# Reading a Nanobody Interface on the Ribonuclease P Protein Component

## The target and its site

The target is the ribonuclease P protein component from Desulfonatronovibrio, possibly a single domain of it. In bacteria this small protein helps a catalytic RNA trim precursor tRNAs.

Target sequence: MVRLTYGRHLRITKRPLFQECYSRGRRYLTASFIIFIRPNDLPNFRLGIAVPGKVGTAVKRNRIKRLVRECFRLNQYQVKIKSDIVVVCKRKPGLENLNQAMVNNEIMTLLDRVARLKPGLDQS

The site combines two surfaces. One is nonpolar and partly aromatic, formed by Y22, L29, I34, F36 and V88. The other is polar and largely basic, with R15, R24, R26, R27, K54, K90 and R91, relieved by the acid E20.

The binder is a nanobody of 119 residues, numbered sequentially along the chain rather than by an antibody scheme.

Starting binder sequence: QVKLQESGGGLVQPGGSLRLSCASSVPFYPDFLLGWYRQAPGKQRELVAGIGSEGKTNYADSVKGRFTISRDDAKNTVFLQMNSLTTEDTAVYYCNALRITDDDVAEYWGQGTQVTVSS

In its modelled complex, binder L33 (CDR1) lies against target Y22 and F36. Binder K56 (CDR2) pairs with E20 but sits near the like-charged R24. In CDR3, N96 hydrogen-bonds to R27, L98 and I100 cover nonpolar residues, D102 and D103 make backbone hydrogen bonds, and D103 and D104 form salt bridges with K54 and R91.

Both the complexes and the binding outcomes below are computed, not measured. Each design is compared with the template, the best design so far.

## K56S with N96V

This design changes K56 in CDR2 to serine and N96 in CDR3 to valine. The pair is predicted to be strongly deleterious, and the template stays as it was. K56 offers a salt bridge to target E20, and N96 a hydrogen bond to R27. Neither serine nor valine carries a charge, and valine's side chain cannot hydrogen-bond, so lost polar pairing is a plausible cause. The model places the new binder too uncertainly to show its contacts, and the two effects cannot be separated.

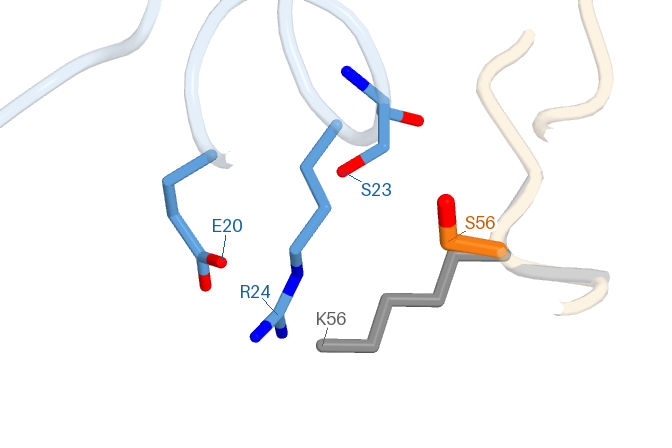
K56S beside target residues E20, S23 and R24, with the old side chain gray, the new one orange and the target blue; the variant is laid onto the earlier pose. These views use one predicted model apiece and draw its polar contacts as dashes; the text goes by what most predictions agree on, which may be fewer bonds.

## L33D

L33->D is a single substitution in CDR1. The modelled interaction becomes much weaker, so leucine remains in the template. L33 rests on target Y22 and F36, an aromatic patch that suits a nonpolar side chain. Aspartate brings a negative charge there, which probably costs more than it returns. No reliable placement of the variant is available to show where D33 would go.

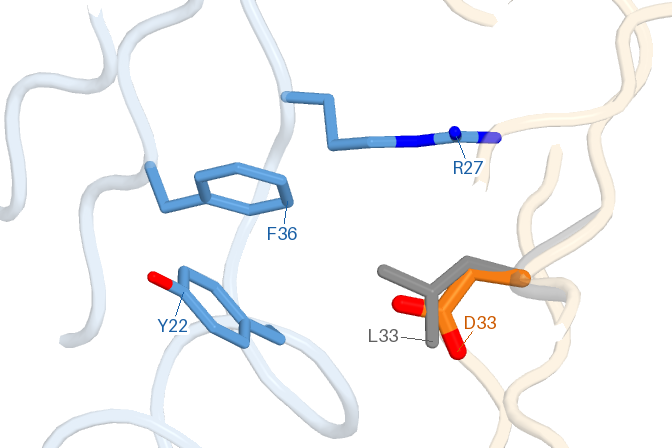
L33D near target residues Y22, R27 and F36, with the variant laid onto the earlier pose.

## G52L

Here G52, in CDR2, becomes leucine. The change is predicted to be highly deleterious, and glycine is retained. G52 makes only slight contact with target S23, so little is lost directly. Leucine adds a nonpolar side chain beside a polar serine, which may be a poor match. The binding pose is unresolved, leaving that explanation tentative.

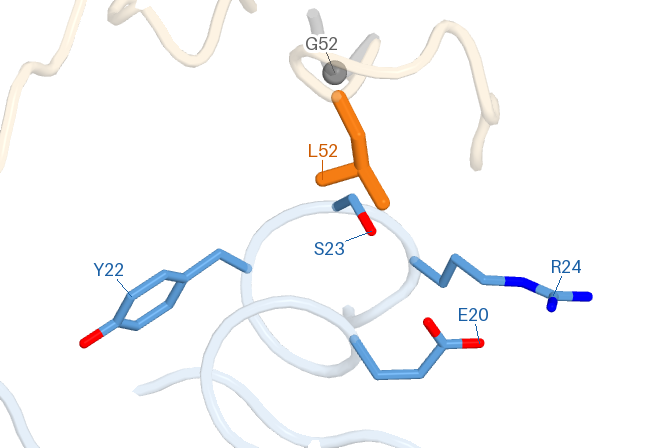
G52L near target residues E20, Y22, S23 and R24, with the variant laid onto the earlier pose.

## G52K with K56Y

Two CDR2 substitutions are combined: G52->K and K56->Y. Together they are predicted to be about neutral, and the template does not change. K52 now rests against target S23, where glycine made only slight contact. Y56 still covers R24 but gives up the salt bridge with E20, along with the like charge near R24. These gains and losses may roughly cancel, though the pair does not reveal each substitution's share.

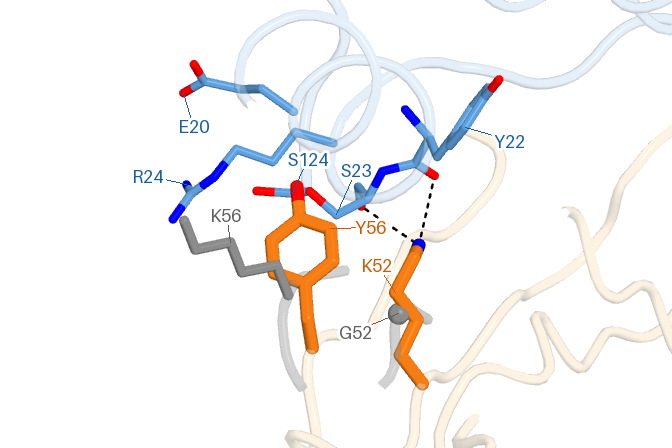
G52K and K56Y near target residues E20, Y22, S23 and R24.

## G55D

G55->D adds an acidic side chain in CDR2. It is predicted to be beneficial, and the design becomes the new template, carrying D55 forward. Neither G55 nor D55 has a lasting contact with the target. The visible differences lie at neighbouring binder residues: S53 gains a hydrogen bond to target S23, while N58 gains one to the backbone of S23 and settles against R24. These new contacts may account for the improvement, but the model does not show how D55 would bring them about.

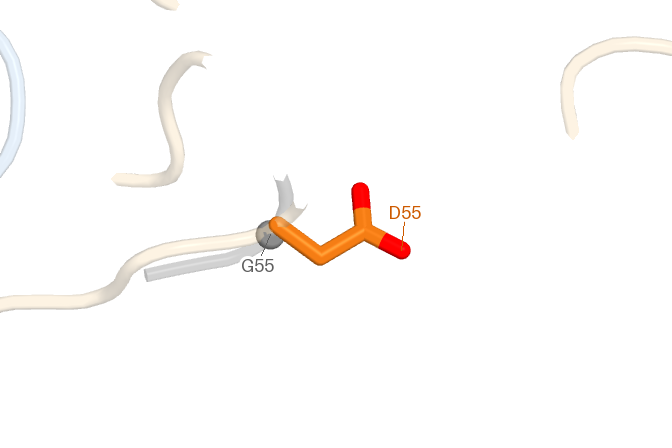
G55D in CDR2, with no target residue close enough to be drawn.

## L33F with D104T

This design joins L33->F in CDR1 to D104->T in CDR3. The modelled interaction gets much weaker, and both original residues stay in the template. F33 keeps contact with target Y22 and reaches S23, but leaves F36, which binder L98 now touches instead. T104 loses the salt bridge with R91 and the packing against K54, keeping only slight contacts with P52, G53 and K54. Framework residue L47 also leaves R27. Threonine has no charge to offer R91, a likely part of the cost, but the pair cannot tell us how much belongs to either position.

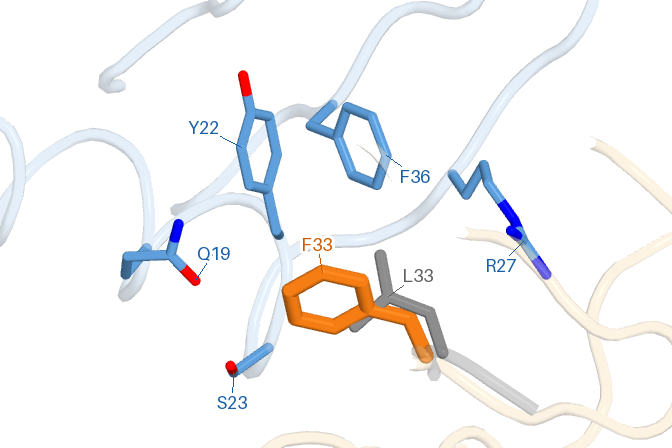
L33F near target residues Y22, S23, R27 and F36.

## I51P

I51, in CDR2, is replaced by proline. This is predicted to be severely deleterious, so isoleucine remains. I51 only grazes target R27, whereas P51 lightly touches Y22, S23, G25 and R27. The larger changes are at other binder residues: L47 no longer packs against R27, S53 loses its hydrogen bond to S23, and K56 loses its salt bridge with E20. Proline's ring restricts the backbone, which may disturb how the loop presents these neighbours.

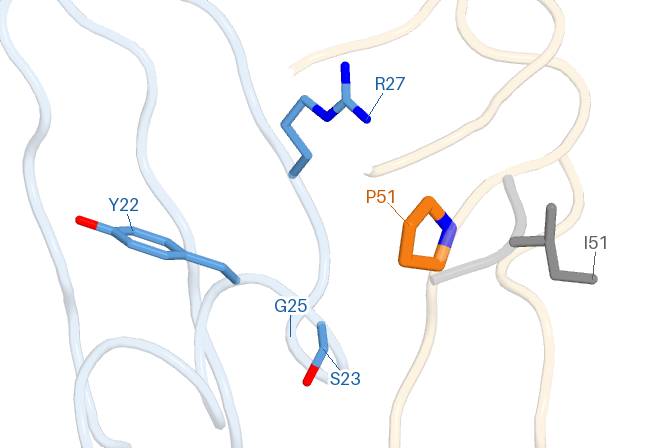
I51P near target residues Y22, S23, G25 and R27, with the old binder laid onto the new pose.

## I100L with D102G

Two CDR3 residues change together, I100->L and D102->G. A much weaker interaction is predicted, and the template is kept. I100 fills a nonpolar pocket of target Y22, F36 and V88. D102 forms a salt bridge with R15 and a backbone hydrogen bond with G53. Glycine removes the charge facing R15, while leucine keeps nonpolar character in a different shape. Either change could matter, and without a dependable pose the pair leaves the question open.

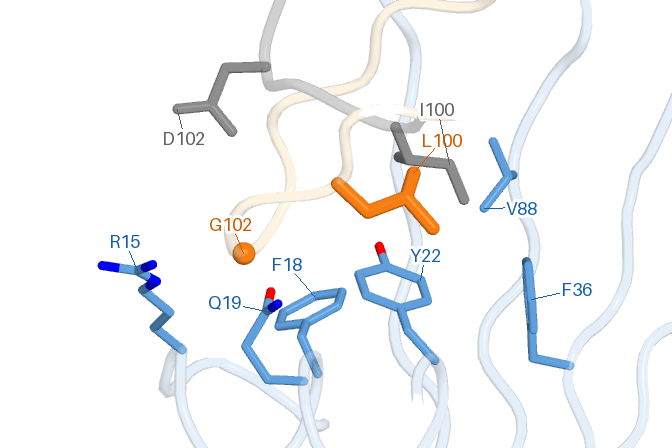
I100L and D102G near target residues R15, Y22, F36 and V88.

## T57H with A106E

The substitutions are T57->H in CDR2 and A106->E in CDR3. As a pair they are predicted to be beneficial, and both enter the new template beside D55. H57 has only slight contact with target S23 and R24, where T57 grazed S23 alone. Position 106 has no steady contact before or after, and N58 even loses its hydrogen bond to the backbone of S23. The contacts therefore do not explain the gain, nor show which substitution supplies it.

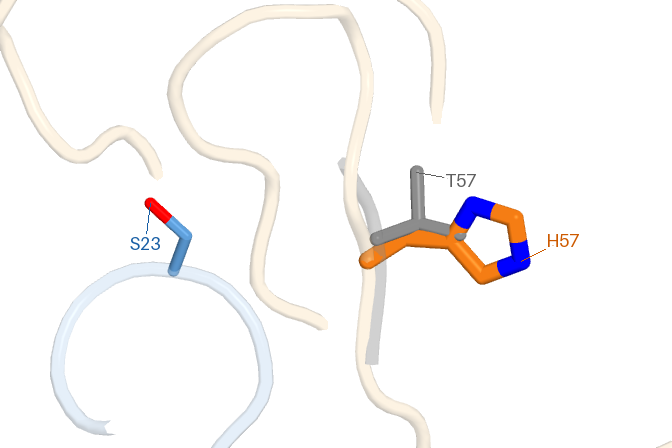
T57H near target residue S23.

## F32Q

F32->Q exchanges an aromatic side chain in CDR1 for a polar, uncharged one. The prediction is again favourable: the interaction gets stronger, and Q32 joins D55, H57 and E106 in the template. Neither F32 nor Q32 has a steady contact with the target, unlike neighbouring L33. Nothing in the modelled interface accounts for the improvement.

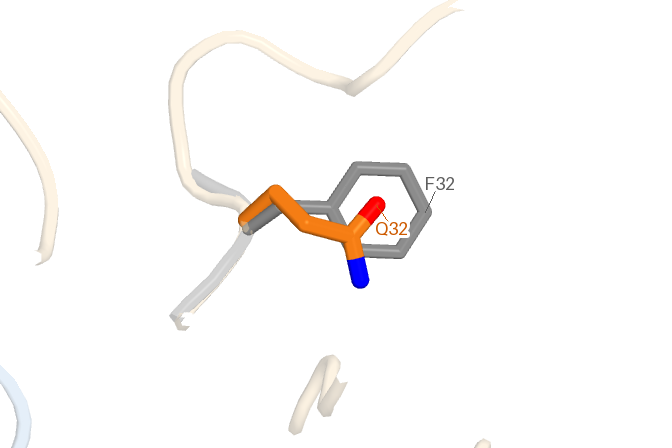
F32Q in CDR1, with no target residue close enough to be drawn.

## L34V with D103E

L34 in CDR1 becomes valine, and D103 in CDR3 becomes glutamate. The combination is predicted to be deleterious, though not drastically, and the template holds. The backbone of L34 hydrogen-bonds to target R27; V34 has no steady contact. E103 keeps the backbone hydrogen bonds with G53 and K54 and packs on both, but the salt bridge with K54 is gone despite the retained negative charge. N58 also leaves G25. The lost bond to R27 may contribute, but the two substitutions remain entangled.

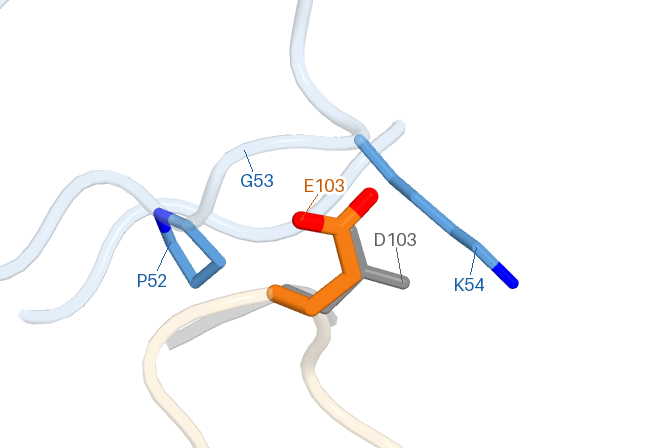
D103E near target residues P52, G53 and K54.

## L98K

In CDR3, L98 is changed to lysine. The modelled interaction is much weaker, and leucine stays. L98 packs against target I34, a nonpolar partner for a nonpolar side chain. Lysine brings a positive charge to that contact, with basic R27 also nearby, so the match is probably poor. The variant's own contacts cannot be read with confidence.

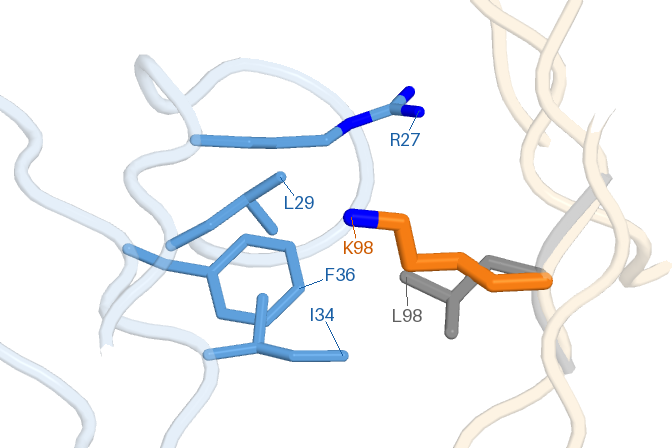
L98K near target residues R27, L29, I34 and F36, with the variant laid onto the earlier pose.

## N58L with L98I

This design pairs N58->L in CDR2 with L98->I in CDR3. It is predicted to be strongly deleterious, leaving the template unchanged. In the template, N58 packs on target R24, G25 and R26 and hydrogen-bonds to the backbone of G25. L58 instead packs on R26 and L121, and its nonpolar side chain cannot replace the hydrogen bond. I98 still rests on I34. The visible loss is thus at position 58, although a cost from L98I cannot be excluded.

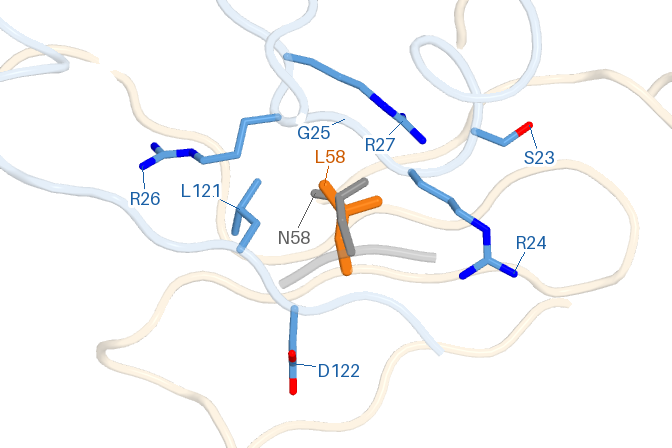
N58L near target residues R24, G25, R26 and L121.

## D102G

D102->G now appears without a change at I100. It is predicted to be neutral, and the template keeps D102. In this template D102 has a backbone hydrogen bond with target G53 but no listed salt bridge with R15. G102 preserves the backbone bond, so losing the side chain may cost little. This shifts suspicion for the earlier I100L and D102G result towards I100L, although the templates differ.

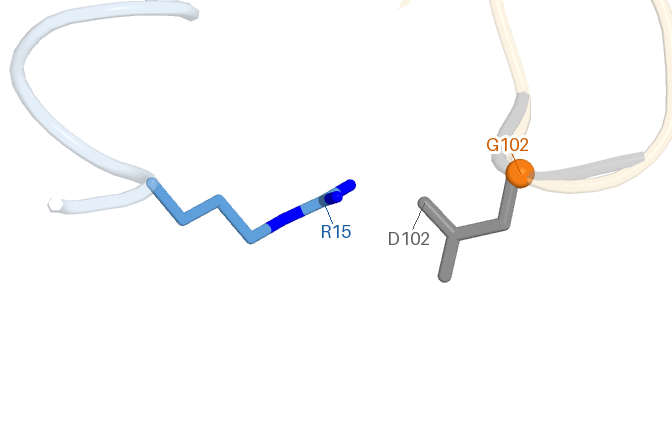
D102G near target residue R15.

## N58S

At position 58 in CDR2, asparagine becomes serine. Predicted binding is about the same, and N58 remains in the template. S58 gives up the packing on target R24, G25 and R26 but keeps the hydrogen bond to the backbone of G25. Retaining that polar contact may be enough to offset the smaller side chain.

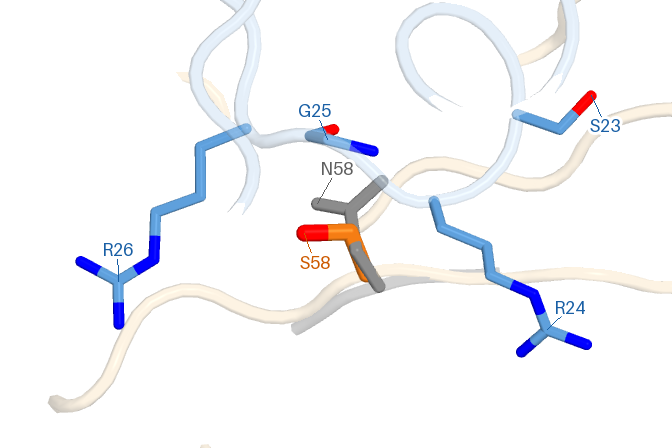
N58S near target residues S23, R24, G25 and R26.

## L33E

L33->E places a longer acid in CDR1. It is predicted to be highly deleterious, and L33 is kept. E33 packs on target Y22 and S23 and hydrogen-bonds to S23, but contact with F36 disappears. Elsewhere, N58 gains a hydrogen bond to the backbone of S23 and I100 a backbone one to R15, while S53 loses its bond to S23 and N58 leaves G25. The new polar contacts apparently do not repay placing a charge where a nonpolar side chain met F36.

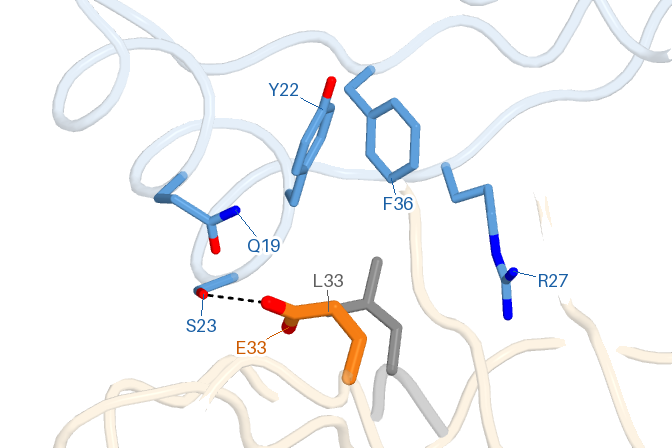
L33E near target residues Y22, S23, R27 and F36.

## D103L

D103->L removes the acidic side chain from this CDR3 position. The effect is predicted to be neutral, and D103 stays. L103 loses the salt bridge and packing with target K54, yet keeps the backbone hydrogen bonds with G53 and K54. Those bonds may be what matters most here. The result also makes L34V a stronger suspect in the earlier pair with D103E, without proving it.

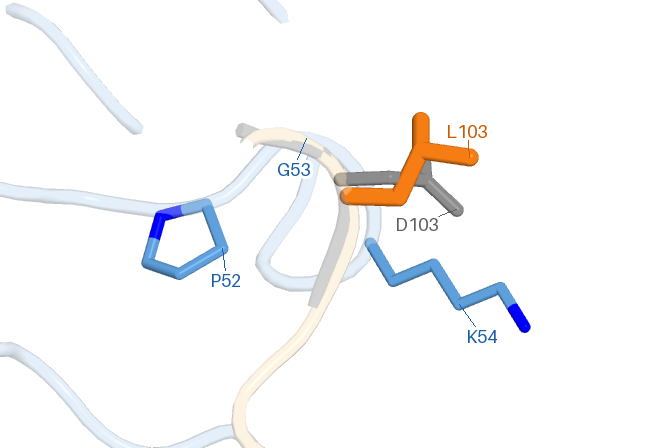
D103L near target residues P52, G53 and K54.

## The resulting design

The overall best is the template carrying F32Q, G55D, T57H and A106E. Its interaction is predicted to be far stronger than that of the starting design.

Final binder sequence: QVKLQESGGGLVQPGGSLRLSCASSVPFYPDQLLGWYRQAPGKQRELVAGIGSEDKHNYADSVKGRFTISRDDAKNTVFLQMNSLTTEDTAVYYCNALRITDDDVEEYWGQGTQVTVSS

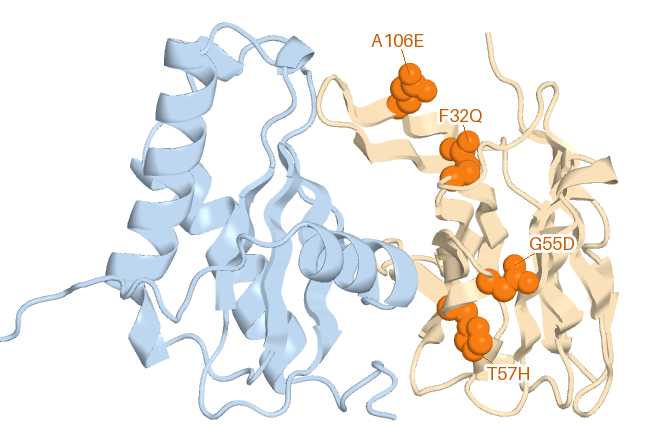
The whole final complex, with the target pale blue, the binder pale orange and the side chains that differ from the start as orange spheres.

## What this target wants from a binder

The predictions favor a nonpolar core. Position 33 should keep leucine against target Y22 and F36: both acids fail there, and phenylalanine fails in a pair. Leucine at 98 suits I34, where lysine is strongly disfavored. Isoleucine at 100 suits Y22, F36 and V88; the case against leucine there is indirect.

Around that core, polar contacts help unevenly. Position 58 favors a small polar side chain that can bond to the backbone of G25; leucine looks unsuitable, though it was tested only alongside L98I. At 102 and 103, backbone bonds seem to matter more than the acidic side chains. D104 is worth keeping for R91, and the backbone bond from L34 to R27 is worth protecting, but both lessons come from paired changes. K56 can pair with E20, yet tyrosine is tolerated there alongside G52K.

In CDR2, the predictions advise against proline at 51 and leucine at 52. Finally, the gains at 32, 55, 57 and 106 come from polar or charged side chains with little or no direct contact. Positions at the edge of an interface therefore deserve testing, even when the model cannot say why they help.